# Substitutions in a nanobody against a Moraxellaceae JAB domain protein

The starting design was a 119-residue nanobody (VHH) directed at a JAB domain-containing protein from Moraxellaceae.

Target sequence: MIKHIFTFDNLSPIKNILIEDIVIKYMRQYQQIEKGLPEACGILMGEKRGINQEYLILKHISMPQHSDIRQPYYYHRQTKGHQEILNHYHKLTNGTIQYMGEWHTHPQKIAKPSLTDYIAWLQTCKYFSNVVLIFYIVGNEQDWIGIQMNERIFEPIEYELES

Starting nanobody: QVQLVESGGGLVQAGGSLRLSCAASGIIFTNFNMGWYRQAPGKERELVAGIASKSDLAYYADSVKGRFTISRDNAKNTVYLQMNSLKPEDTAVYYCAAQNTINPALIYWGQGTQVTVSS

In silico complex, binder last:
């Protein structure tokens, strides 16, 4: 099973994020490879491991839901649907699977957070003090991943594929 | 007609300071997040700093944290970038950007101002 491993430096609250390849493949079904395709978004779900919960494992996502508002450069995720999916996995795993963050798509070849992405994430952290969240952006050729704790955003320093 | 007009660029020695300004017209300024991007020759345009439409909340790229400060004056429809402790690697064309908080596809760009940091 192919796994994507992202490594962070010593300043980060997280040492590694592991993402199973199937998780990335599900998000890439919504790539905006043609002009006018709507932006997609969902939640990230997984496990925290290690003594200091410094290892994150992404196992599941929610897909765009029927009630979501989707436009080429705009997405509004409705709670209904996404929360039901989270509750399902949380119950199935006796609480091992938990909310880990959010994902969305960009129409660019190389995904990078927009000005509005960064501002929205910083605004959101006011409601999640001392919580680590993962943000994943699907590009058409290269994705972007980062983590946030409080007002600080960290990007990985290394990436590798493992079989 | 939307206009973003940058000023304050120029040539400065390493360790020096510059203050960039961007005056906006033709928009409801408080509906936009404001940012500064830069582009060095042969490199992609990158976000350097951003500031929320109605608060002091600001983002900074790691390469400029502690050296650069973004601010906005909503009464003057102007955003500023105070750049201190400048390094040769800060050499780039700096672009002002305005991105709507509700419709991110509404993004406007200035024409850019050159910043050159010599050693």

Residues are numbered sequentially along each chain, without an antibody numbering scheme. Nothing was measured in the laboratory: all structures and effects on binding were computed.

The nanobody sat against the target helix running from L115 to Q123. Its CDR1 residue N33 touched target L115 and I119 and hydrogen-bonded to T116, while framework residues Y37 and L47 met the same helix. From CDR2, L57 lay against target L122 and Q123, and Y59 against Y118, L122 and I153. In CDR3, Q99 engaged target T116, and P104 and A105 rested on target Y73.

Each design was compared with the best one so far, called the parent sequence.

## A105S

Replacing the binder's A105 with serine left predicted binding essentially unchanged. Both small side chains rested on target Y73, and the added hydroxyl found no hydrogen-bond partner. The starting design remained the parent sequence.

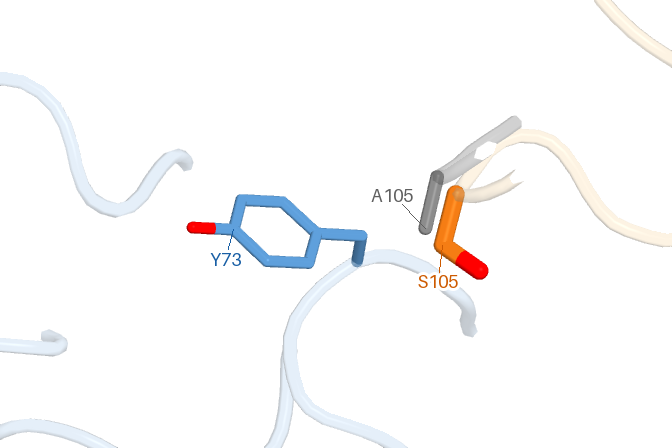
A105S beside target Y73, with the old side chain in gray, the new one in orange and target residues in blue. Throughout, dashed lines are the polar contacts of just the one model drawn; a bond that most other predictions lack is treated as absent in the text.

## P104R

With P104R in CDR3, the modelled interaction got stronger. Proline had only leaned on target Y73, whereas arginine formed salt bridges with target E39 and D117, and its backbone hydrogen-bonded to that of Y73. Nearby, binder N100 gained a backbone hydrogen bond to target T116, and binder I102 settled against target Y74.

A long, positive side chain probably suited this acidic spot, and removing proline also freed a backbone NH for hydrogen bonding. P104R was carried forward.

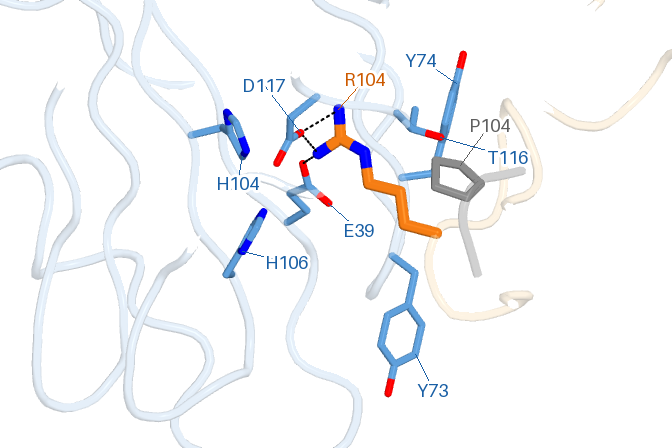
P104R among target E39, Y73, Y74, H104, H106, T116 and D117.

## I102Y

The I102Y design ranked about level with the parent sequence. Isoleucine had packed against target Y74, but tyrosine only grazed Y73 and Y74, and binder N100 lost its bond to target T116. These contacts apparently mattered little, and the substitution was not kept.

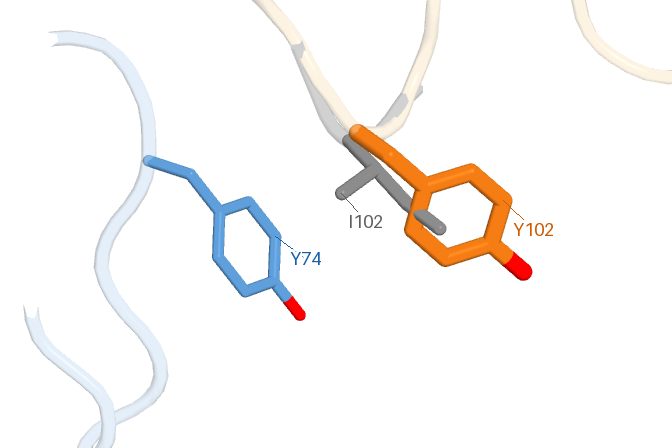
I102Y next to target Y74.

## Q99E

Q99E gave a design expected to be a stronger binder. In the parent sequence, glutamine hydrogen-bonded to target S114 and T116 and to the backbone of L115 and T116. Glutamate kept these bonds except the one to L115, and packed against L115 in place of T116. Binder N100 lost its bond to target T116.

The gain therefore did not come from extra hydrogen bonds. This site lies at the start of a target helix, where exposed backbone NH groups generally favor a negative charge, so a carboxylate may have been the better partner. Q99E joined the parent sequence.

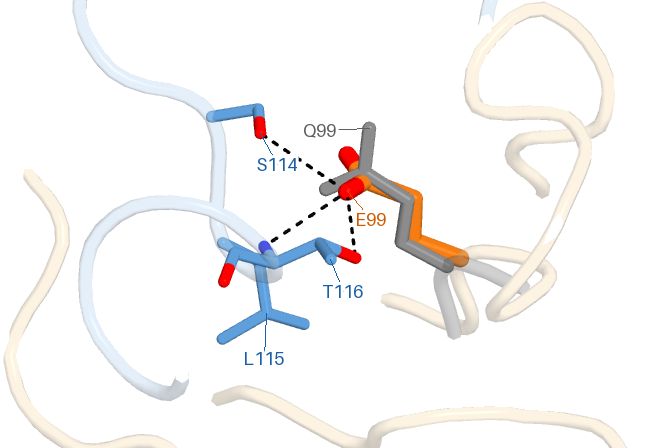
Q99E with target S114, L115 and T116.

## G35V

Predicted binding was sharply reduced by G35V in CDR1. The glycine had been only marginally in contact with target L115, and with valine the complex could not be modelled reliably. There may have been no room for a branched side chain, though no dependable structure showed this. Glycine stayed.

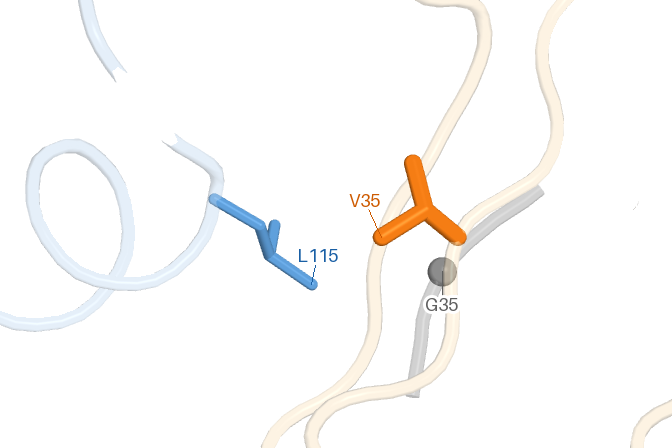
G35V near target L115.

## N103R

The N103R design was inferior by the score. Asparagine and arginine each merely brushed target Y73, so these contacts did not explain the drop. The benefit of arginine at binder position 104 did not extend to its neighbor, and N103 was retained.

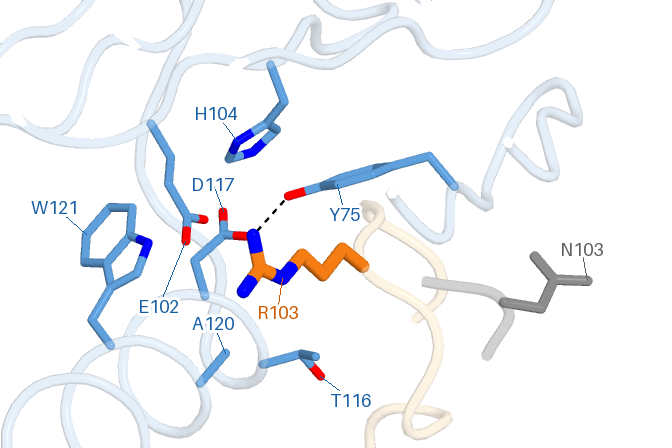
N103R, with the old binder laid onto the new pose, among target Y75, E102, H104, T116, D117, A120 and W121.

## I102F

Phenylalanine in place of binder I102 made no appreciable difference to predicted binding. It lay against target Y74 as isoleucine had, while binder N33 lost contact with target I119. As with tyrosine, an aromatic ring offered no advantage, and the parent sequence stood.

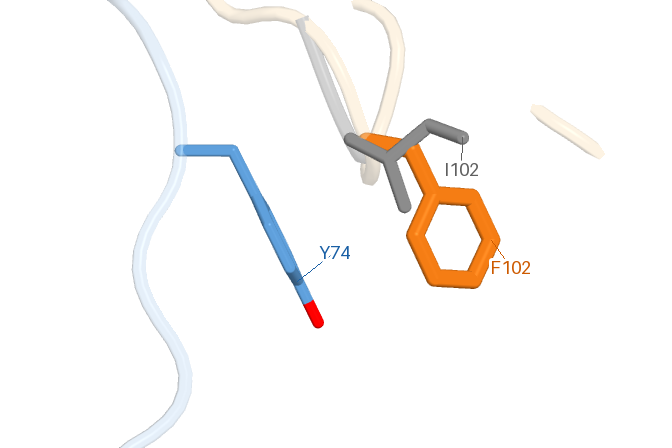
I102F beside target Y74.

## E99I

The modelled interaction became much weaker with E99I. Isoleucine still touched target L115 but could make none of glutamate's hydrogen bonds to S114 and T116. Binder A52 gained contact with target I119, and binder I102 came away from target Y74. A hydrocarbon side chain probably left the target's polar groups without a partner, and E99 was kept.

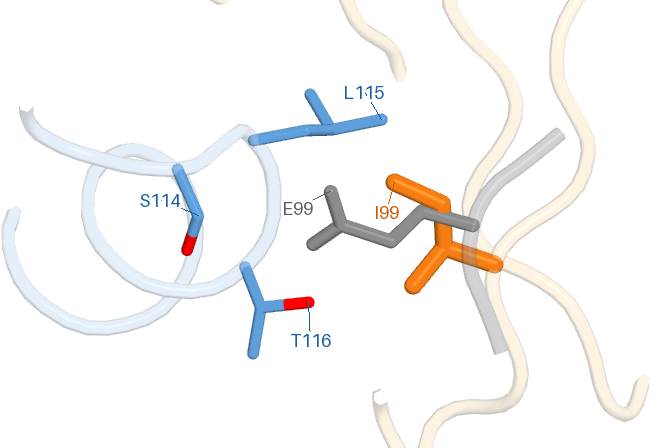
E99I with target S114, L115 and T116.

## A58V

A58V in CDR2 ranked lower than the parent sequence. Neither alanine nor valine made more than glancing contact with target L122, but the adjacent binder residue L57 lost its packing there. The bulkier valine may have disturbed its neighbor while adding nothing itself, and it was dropped.

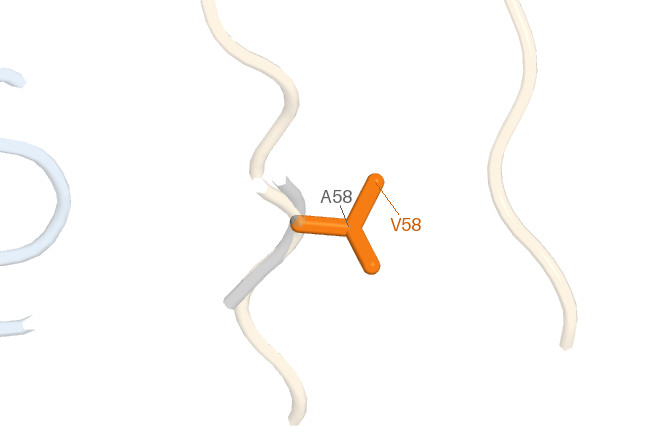
A58V, with no target residue close enough to be drawn.

## E99L

The E99L design was expected to be a far weaker binder. Like isoleucine, leucine kept the contact with target L115 and gave up the hydrogen bonds to S114 and T116. Binder N33 also lost contact with target I119. Similar results from differently shaped hydrophobic residues suggested that packing could not replace the polar interactions, and glutamate remained.

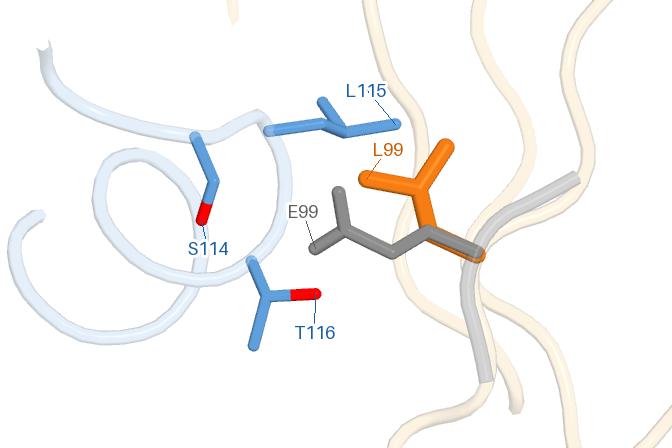
E99L with target S114, L115 and T116.

## I102R

I102R improved predicted binding. Arginine packed against target Y74 just as isoleucine had, so the contacts alone did not account for the gain. Its positive charge may have interacted favorably with the tyrosine ring, something neither isoleucine nor the aromatic replacements could offer. I102R was added to the parent sequence.

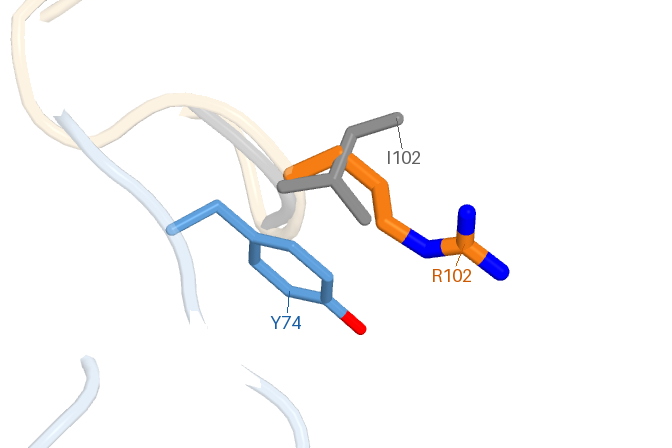
I102R against target Y74.

## I51Y

By the score, I51Y in CDR2 was on a par with the parent sequence. Old and new side chains alike hardly reached target I119. Binder R102 gained a hydrogen bond to target Y74, but this brought no clear benefit, and I51 stayed.

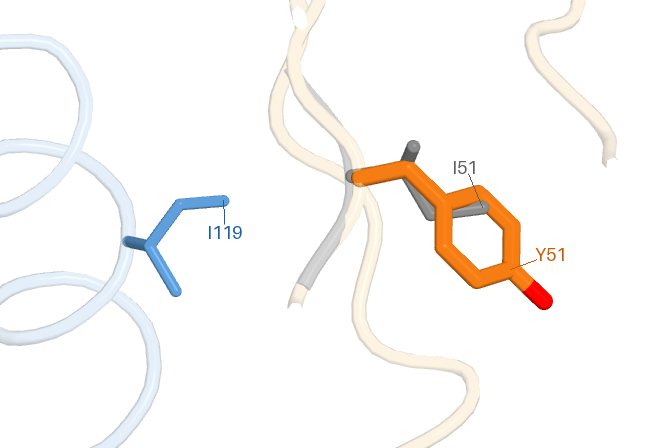
I51Y near target I119.

## R104P

Returning binder position 104 to proline with R104P sharply reduced predicted binding. The salt bridges to target E39 and D117 disappeared, along with the hydrogen bonds to S114 and the Y73 backbone and the packing against Y73 and Y75. Proline touched only target T116, and binder R102 lost its hold on target Y74.

The later substitutions had not made R104 dispensable. It appeared to anchor this part of CDR3 and was retained.

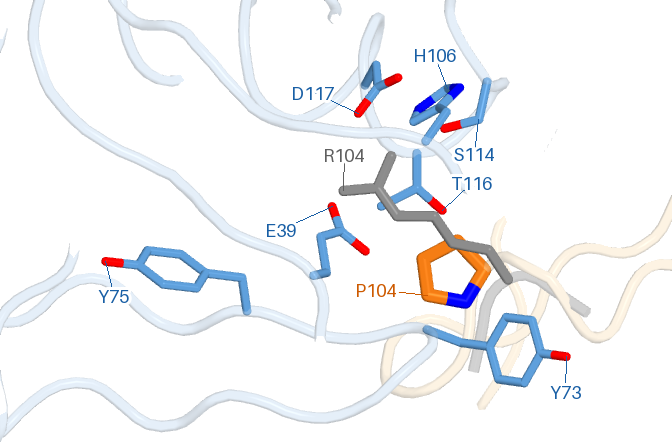
R104P among target E39, Y73, Y75, H106, S114, T116 and D117.

## I51L

I51L left the modelled interaction about as strong as before. Leucine, like isoleucine and tyrosine, stayed at the fringe of target I119, suggesting that this binder position contributed little to the interface. The parent sequence was unchanged.

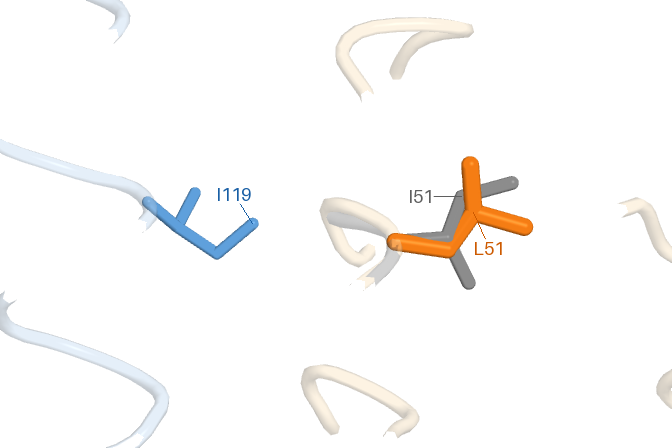
I51L near target I119.

## G50V

The design carrying G50V in CDR2 ranked higher. Glycine had scarcely touched target L115 and I119, whereas valine packed against both and against Y118. The surrounding contacts shifted too: binder Y37 packed on target L115 as binder N33 and L47 left it, binder A52 met target I119, and binder E99 gained a hydrogen bond to the L115 backbone.

Valine probably filled a gap over the hydrophobic face of the helix. Its contrast with G35V showed that two glycines near the same target residue could respond very differently. G50V was carried forward.

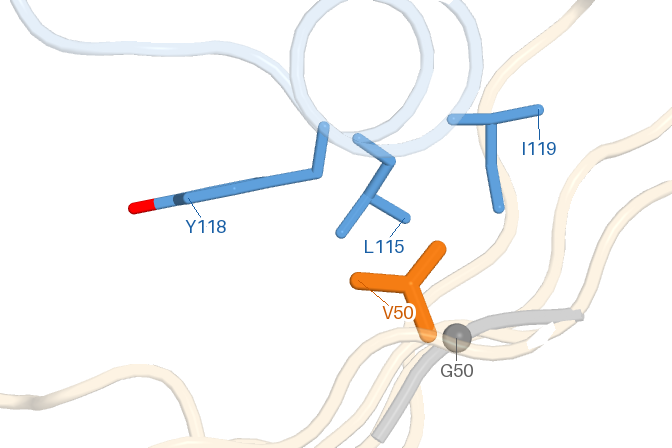
G50V against target L115, Y118 and I119.

## E99N

E99N was far inferior by the score. Asparagine nevertheless made the same hydrogen bonds to target S114, L115 and T116, and still packed against L115. Binder R104 shifted, gaining contacts with target Y74, S114 and T116 but losing its salt bridge to E39.

The shorter, neutral side chain may have held CDR3 less favorably. Together with the glutamine, isoleucine and leucine results, this suggested that charge and reach mattered as well as hydrogen bonding. E99 was kept.

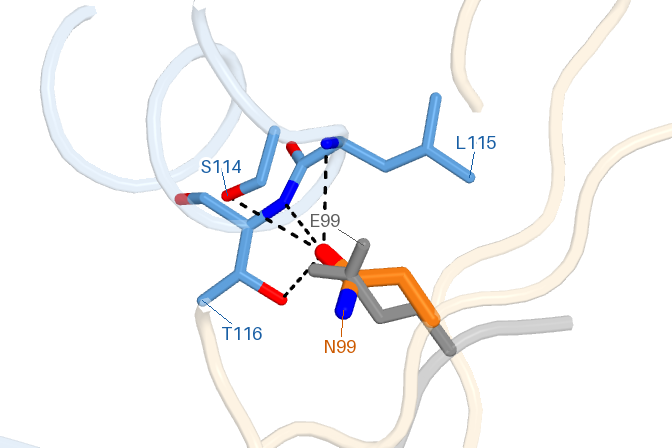
E99N with target S114, L115 and T116.

## V50R

With V50R, the design was expected to be a much weaker binder. Valine had nestled against target L115, Y118 and I119, but arginine yielded no trustworthy model of the complex. A long, charged side chain was probably a poor fit for this confined hydrophobic site, and valine stayed.

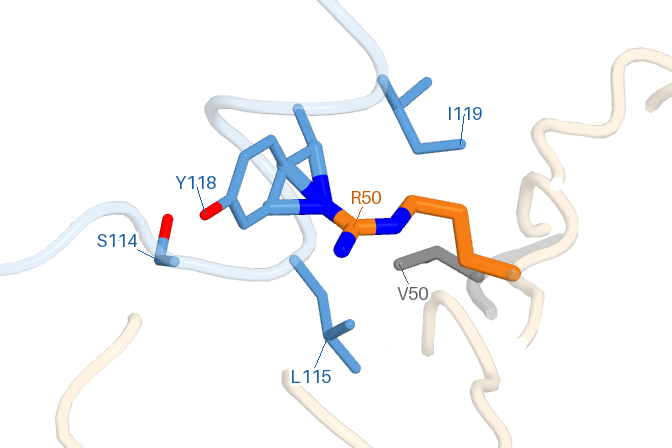
V50R with target S114, L115, Y118 and I119.

## The final design

The best design carried G50V/Q99E/I102R/P104R. It ranked far higher than the starting design, and its interface was predicted with confidence.

Final sequence: QVQLVESGGGLVQAGGSLRLSCAASGIIFTNFNMGWYRQAPGKERELVAVIASKSDLAYYADSVKGRFTISRDNAKNTVYLQMNSLKPEDTAVYYCAAENTRNRALIYWGQGTQVTVSS

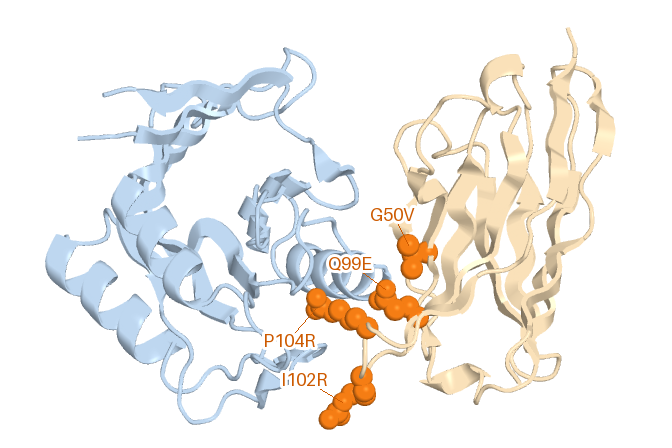
The whole final complex, with the target in pale blue, the binder in pale orange and side chains that differ from the start as orange spheres.

## What this target wants from a binder

The predictions favored a hydrophobic cover for the target helix, flanked by well-placed charges. Binder position 50 did best with a compact nonpolar side chain, valine, against target L115, Y118 and I119. Position 99 favored glutamate, facing target S114 to T116. Position 104 favored arginine, reaching target E39 and D117, and so did position 102 beside target Y74, for less certain reasons.

Binder Y37, L47, A52, L57 and Y59 completed the packing along the helix, and N33 hydrogen-bonded to target T116. Framework E44 and D62 formed salt bridges with target K112 and R152, respectively. None of these binder residues was varied, so their individual worth remained untested.

The predictions argued most strongly against valine at binder position 35, arginine at 50, hydrophobic residues or asparagine at 99, and proline at 104. They also disfavored valine at 58 and arginine at 103. The substitutions tried at 51 and 105, and aromatic rings at 102, made little predicted difference.